User: The target is an HTH hxlR-type domain-containing protein from Pseudonocardiaceae.

Target sequence: MRANDWTLAVDTYNIGKLFHSNWDLAVLALLRDGPCRPRDLARMAAEWPFRDRWNGTKATLNPSRITEALRVLTEEGLVDKTTLSEGWDRSVEYGLTDAGAELLPVLESMQAWLRRHAALFENADGSPRHRRAGKTPSKGRRRASA

Starting minibinder: GPDLKKMNLDQLFDYFPLSYDDLFDITDSGDTSGEAAARMAELITQIDETGKAIVVKKIEDAQ

Model: All structures and mutation effects here come from computed predictions of the interface, not from measurements.

User: What does D10->H + Y20->T do to the binder?

Model: D10 forms salt bridges with target R39 and R43, while Y20 rests against target T67. The pair is predicted to weaken binding greatly. No reliable binding arrangement emerges; losing the negative charge, the ring or both could be responsible.

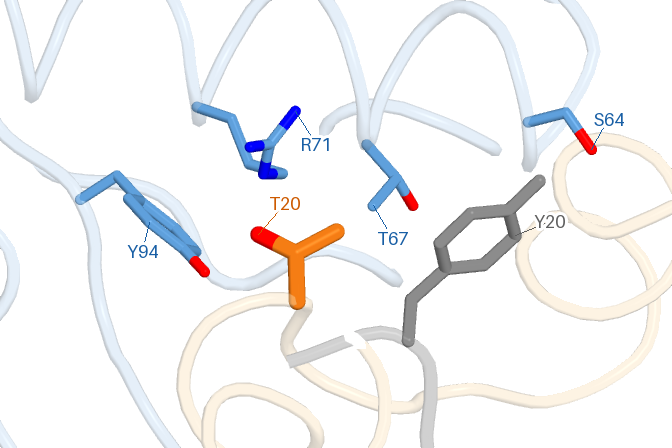
Y20->T is overlaid on the starting pose near target S64, T67 and R71, with the old side chain gray, the new one orange and target residues blue. Dashes in these pictures mark polar contacts in a single prediction; only those that persist from model to model count as bonds in the text.

User: What about L18->N?

Model: L18 lies against target R90 and V92. Binding is predicted to strengthen greatly, making this mutant the running best. N18 hydrogen-bonds with the R90 backbone, and binder Y15 reaches target W88, although binder D14 loses its salt bridge to target R37. A small amide probably suits this loop's exposed backbone better than a hydrocarbon does.

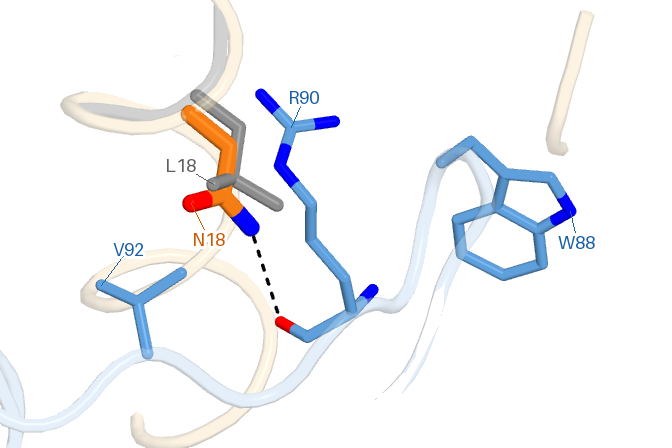
L18->N is shown with target W88, R90 and V92.

User: And F16->Y + P17->F on top of that?

Model: F16 touches target P63 and S64, and P17 touches target P38 and T67. Together the mutations are predicted to strengthen binding, and both are carried forward. The binder shifts: Y16 keeps only P63, while F17 spreads across target P38, R39, A42, P63 and I66. Covering that largely nonpolar patch and removing a proline from the helix may both help, though neither mutation is tested alone.

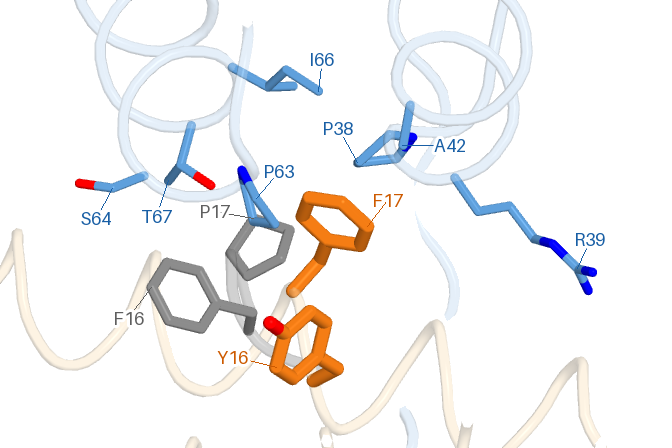
F16->Y + P17->F is shown with target P38, R39, A42, P63 and I66.

User: How does D21->E fare?

Model: D21 pairs with target R71 and K81, and also has a backbone hydrogen bond with R71. The longer acid is predicted to weaken binding. E21 keeps the salt bridges but loses the hydrogen bond, suggesting that reach matters as well as charge.

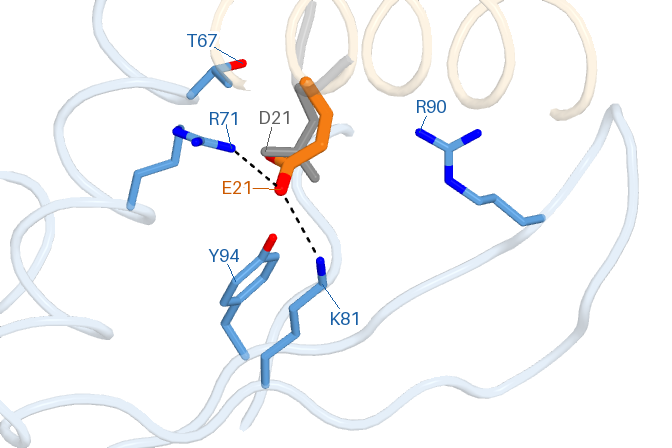
D21->E is shown with target R71, K81 and R90.

User: What happens with L9->V + F24->Y?

Model: L9 only grazes target R39, whereas F24 lies over target T67, E68 and R71. This mutant is predicted to weaken binding. V9 has no lasting contact, Y24 loses E68, and binder F17 leaves R39. Either valine's poorer fit in helices or the added hydroxyl could be the cause.

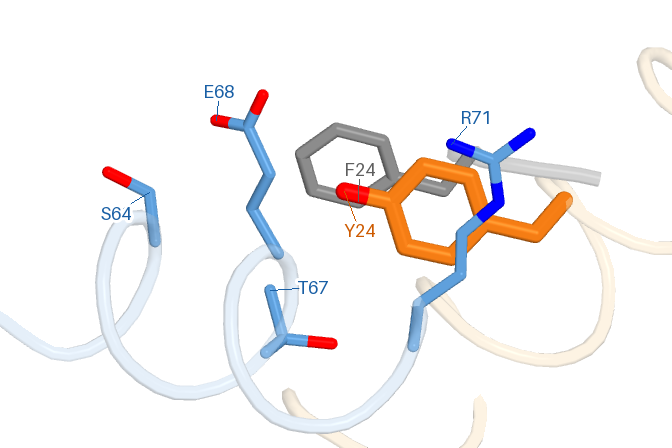
F24->Y is shown with target T67, E68 and R71.

User: And Y16->N + D25->L?

Model: Y16 sits on target P63, and D25 forms a salt bridge with target R71. Predicted binding weakens sharply, and the binder cannot be placed with confidence. Asparagine offers the proline less nonpolar surface and leucine cannot balance the arginine's charge, so either may contribute.

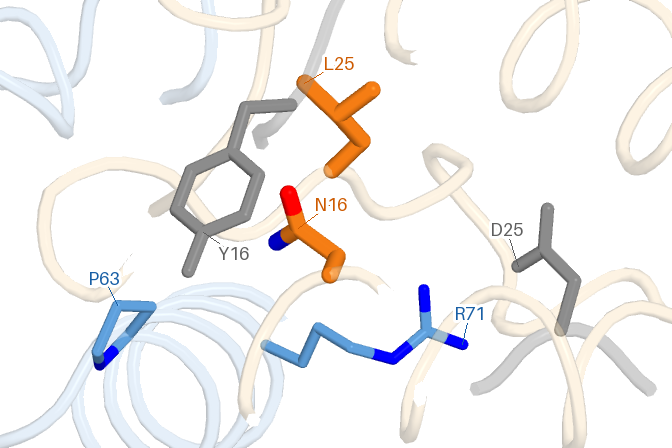
Y16->N + D25->L is overlaid on the earlier pose beside target P63 and R71.

User: What does D22->E do?

Model: D22 makes a salt bridge with target R90. Adding a methylene is predicted to weaken binding greatly. E22 finds no stable partner, and binder N18 loses a backbone hydrogen bond with R90. The hold on this loop seems to depend on aspartate's precise geometry.

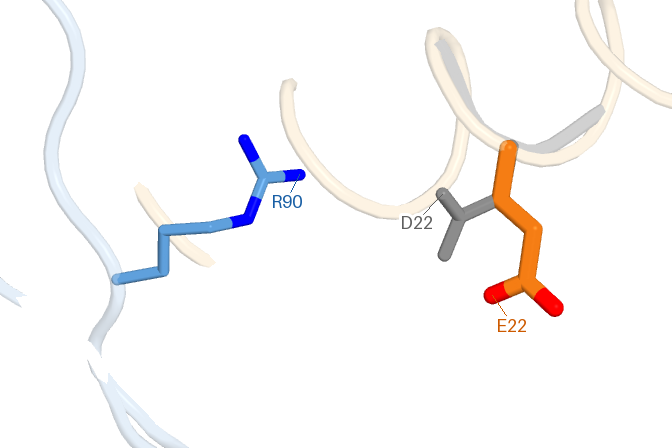
D22->E is shown with target R90.

User: How about Y20->V + D22->Q?

Model: Y20 covers target P63, S64 and T67, while D22 pairs with target R90. The combination is predicted to weaken binding. V20 reaches only T67, Q22 has no regular contact, and the binder moves, taking its P2 and M7 off target W88. Reduced coverage and the missing charge are both plausible causes.

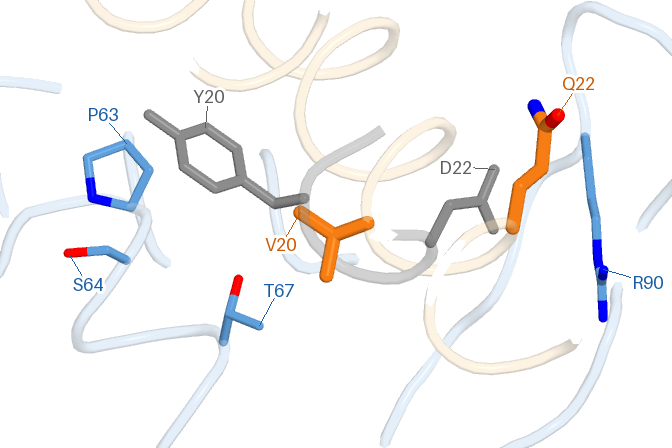
Y20->V + D22->Q is shown with target P63, S64, T67 and R90.

User: And Y15->E?

Model: Y15 just brushes target W88. Binding is predicted to weaken substantially. E15 makes no consistent contact, and the binder repositions: its P2 and M7 leave W88, and its D10 loses the salt bridge to target R39. The tyrosine's light contact hardly explains so large an effect; perhaps the ring helps organize the binder's N-terminal loop.

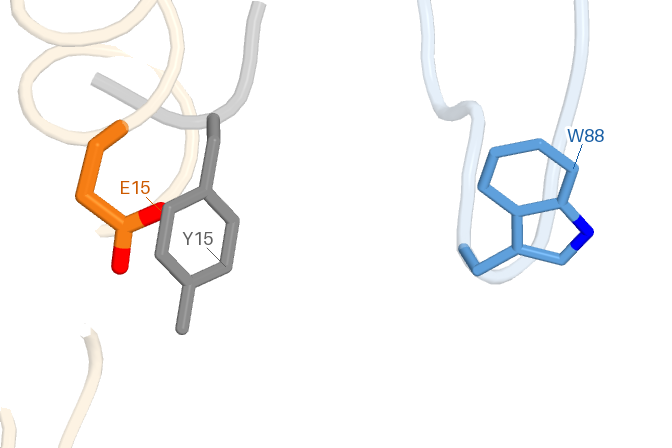
Y15->E is shown with target W88.

User: What comes of F17->R + D22->E?

Model: F17 occupies the patch around target P38, A42 and I66, and D22 engages target R90. These mutations are predicted to weaken binding severely, leaving no trustworthy model of the complex. D22->E is already very costly alone, so the arginine's share is unclear, though a positive charge near target R39 is probably unwelcome.

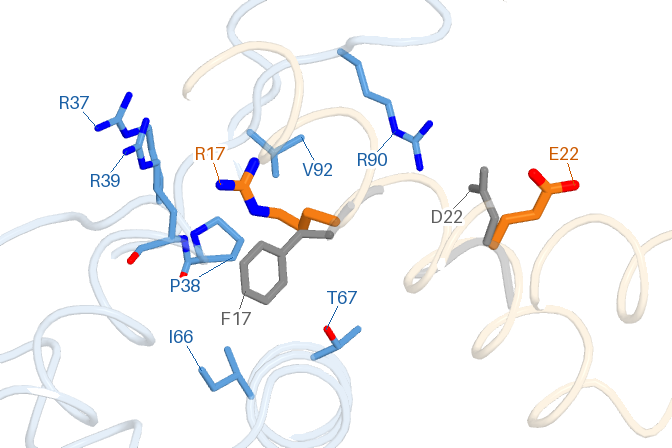
F17->R + D22->E is overlaid on the earlier pose near target P38, R39, I66 and R90.

User: What about M7->Q + D25->P?

Model: M7, in the binder's N-terminal loop, leans on target W88, while D25 pairs with target R71. The change is predicted to weaken binding. Q7 still meets W88 and binder Q11 gains a hydrogen bond to target D89, but P25 touches R71 without a salt bridge, and binder D21 loses its hydrogen bond there. Proline may hurt by removing the charge and straining the helix, although it is not isolated here.

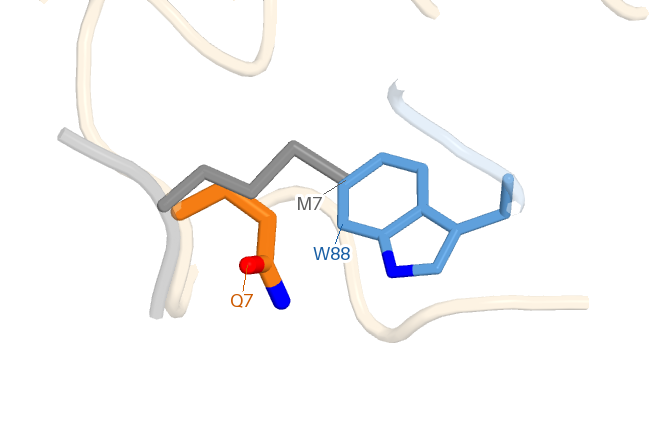
M7->Q is shown with target W88.

User: And N18->G + D22->W?

Model: Both original residues hold target R90, N18 through hydrogen bonding and D22 through charge. Replacing them is predicted to weaken binding. In a shifted pose, G18 scarcely reaches R90 and W22 lies against it. The ring's contact apparently cannot make up for the lost polar interactions, and glycine may loosen the helix.

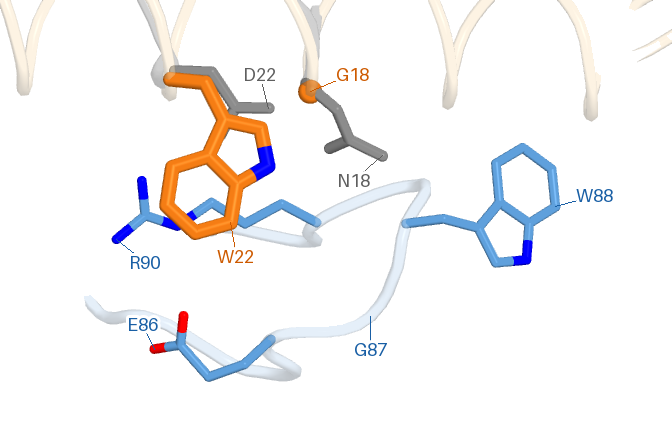
N18->G + D22->W is shown near target W88 and R90, with the old binder overlaid on the new pose.

User: How does F13->L + T50->A turn out?

Model: F13 contacts target R39; T50, in the second helix, has no steady partner on the target. Binding is predicted to weaken. L13 touches target R39 and A42, but binder Y20 leaves target P63 and binder D21 loses its hydrogen bond with target R71. With contacts both gained and lost, the cause is unclear, and neither mutation can be singled out.

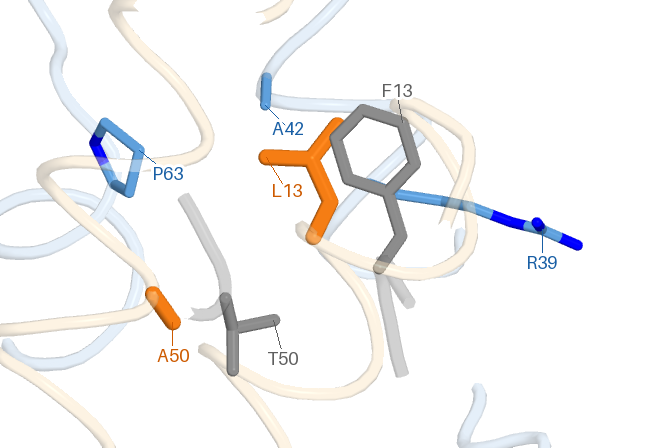
F13->L + T50->A is shown with target R39, A42 and P63.

User: What about Y16->L + T27->R?

Model: Y16 rests on target P63, and T27 makes no sustained contact. This pair is predicted to strengthen binding and joins the running best. L16 keeps P63, while R27 forms a salt bridge with target E68 despite lying near the like-charged target R71. Binder D14 also gains a salt bridge to target R39. The new charge pairing may help, as may leucine's preference for helices, but their effects cannot be separated.

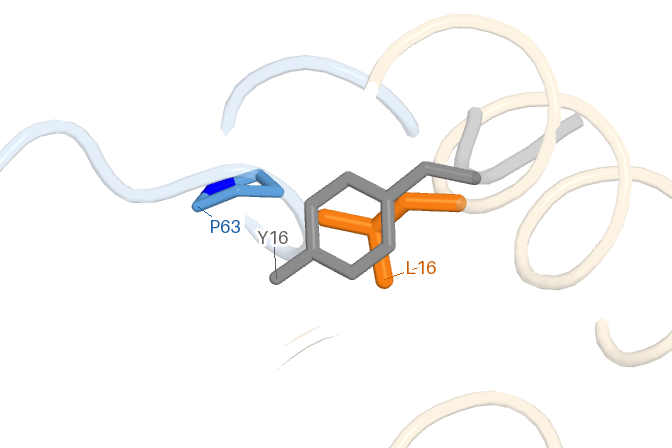
Y16->L is shown with target P63.

User: And Y20->T + D25->W?

Model: Y20 spans target P63, S64 and T67, and D25 balances target R71. The mutations are predicted to weaken binding. T20 retains only T67, W25 merely skims R71, and binder D21 and F24 lose their backbone hydrogen bonds with R71. The binder probably sits less snugly along this target helix.

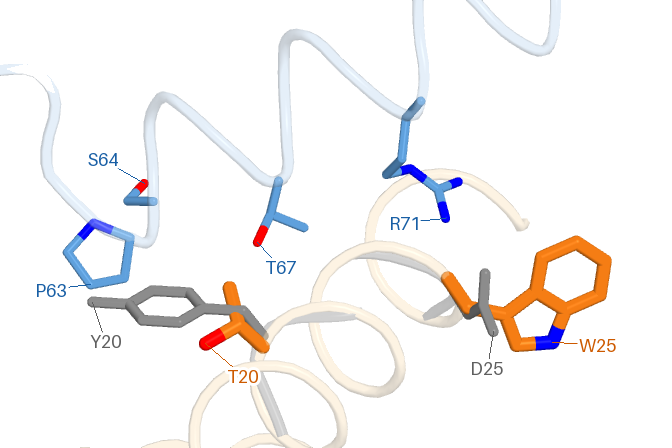
Y20->T + D25->W is shown with target P63, S64, T67 and R71.

User: What does F24->Y do alone?

Model: F24 lies across target T67, E68 and R71, with a backbone hydrogen bond to R71. Predicted binding is essentially unchanged, so the running best keeps phenylalanine. Y24 makes the same contacts, suggesting the hydroxyl is tolerated. That points toward L9->V in the earlier pair, though the surrounding sequence has since changed.

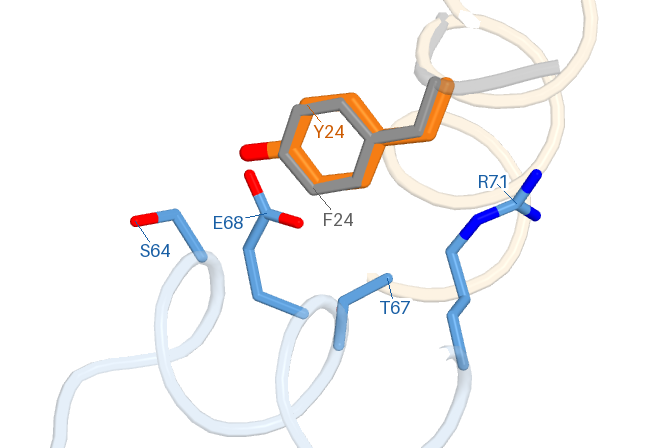
F24->Y is shown with target T67, E68 and R71.

User: Which design ranks highest, and what does this target want?

Model: The best carries Y16->L + T27->R on top of L18->N and P17->F, and is predicted to bind far more strongly than the start, with a confidently modelled interface.

Best design: GPDLKKMNLDQLFDYLFNSYDDLFDIRDSGDTSGEAAARMAELITQIDETGKAIVVKKIEDAQ

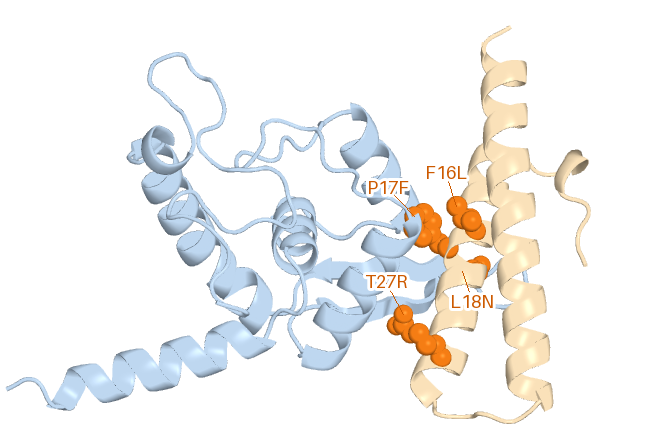
The whole final complex is shown with the target pale blue, the binder pale orange and side chains that differ from the start as orange spheres.

The predictions favor a binder helix with nonpolar side chains flanked by acids. Binder F17 covers the patch around target P38, A42, P63 and I66, while binder L16, Y20 and F24 follow the target helix from P63 to R71. Position 24 accepts either phenylalanine or tyrosine. At one end, binder F13 meets target R39, and binder P2 and M7 rest on target W88.

Around this core, binder D10 and D14 pair with target R39, binder D21 with target R71 and K81, binder D25 and D28 with target R71, and binder R27 with target E68. Single mutations give the clearest support for asparagine at 18 and aspartate at 22, both facing target R90, and for aspartate at 21.

The predictions argue against glutamate at 15, 21 or 22. Less firmly, because the evidence comes from paired mutations, they also disfavor a small polar residue at 16, a positive charge at 17, a small side chain at 20 and loss of the acid at 25.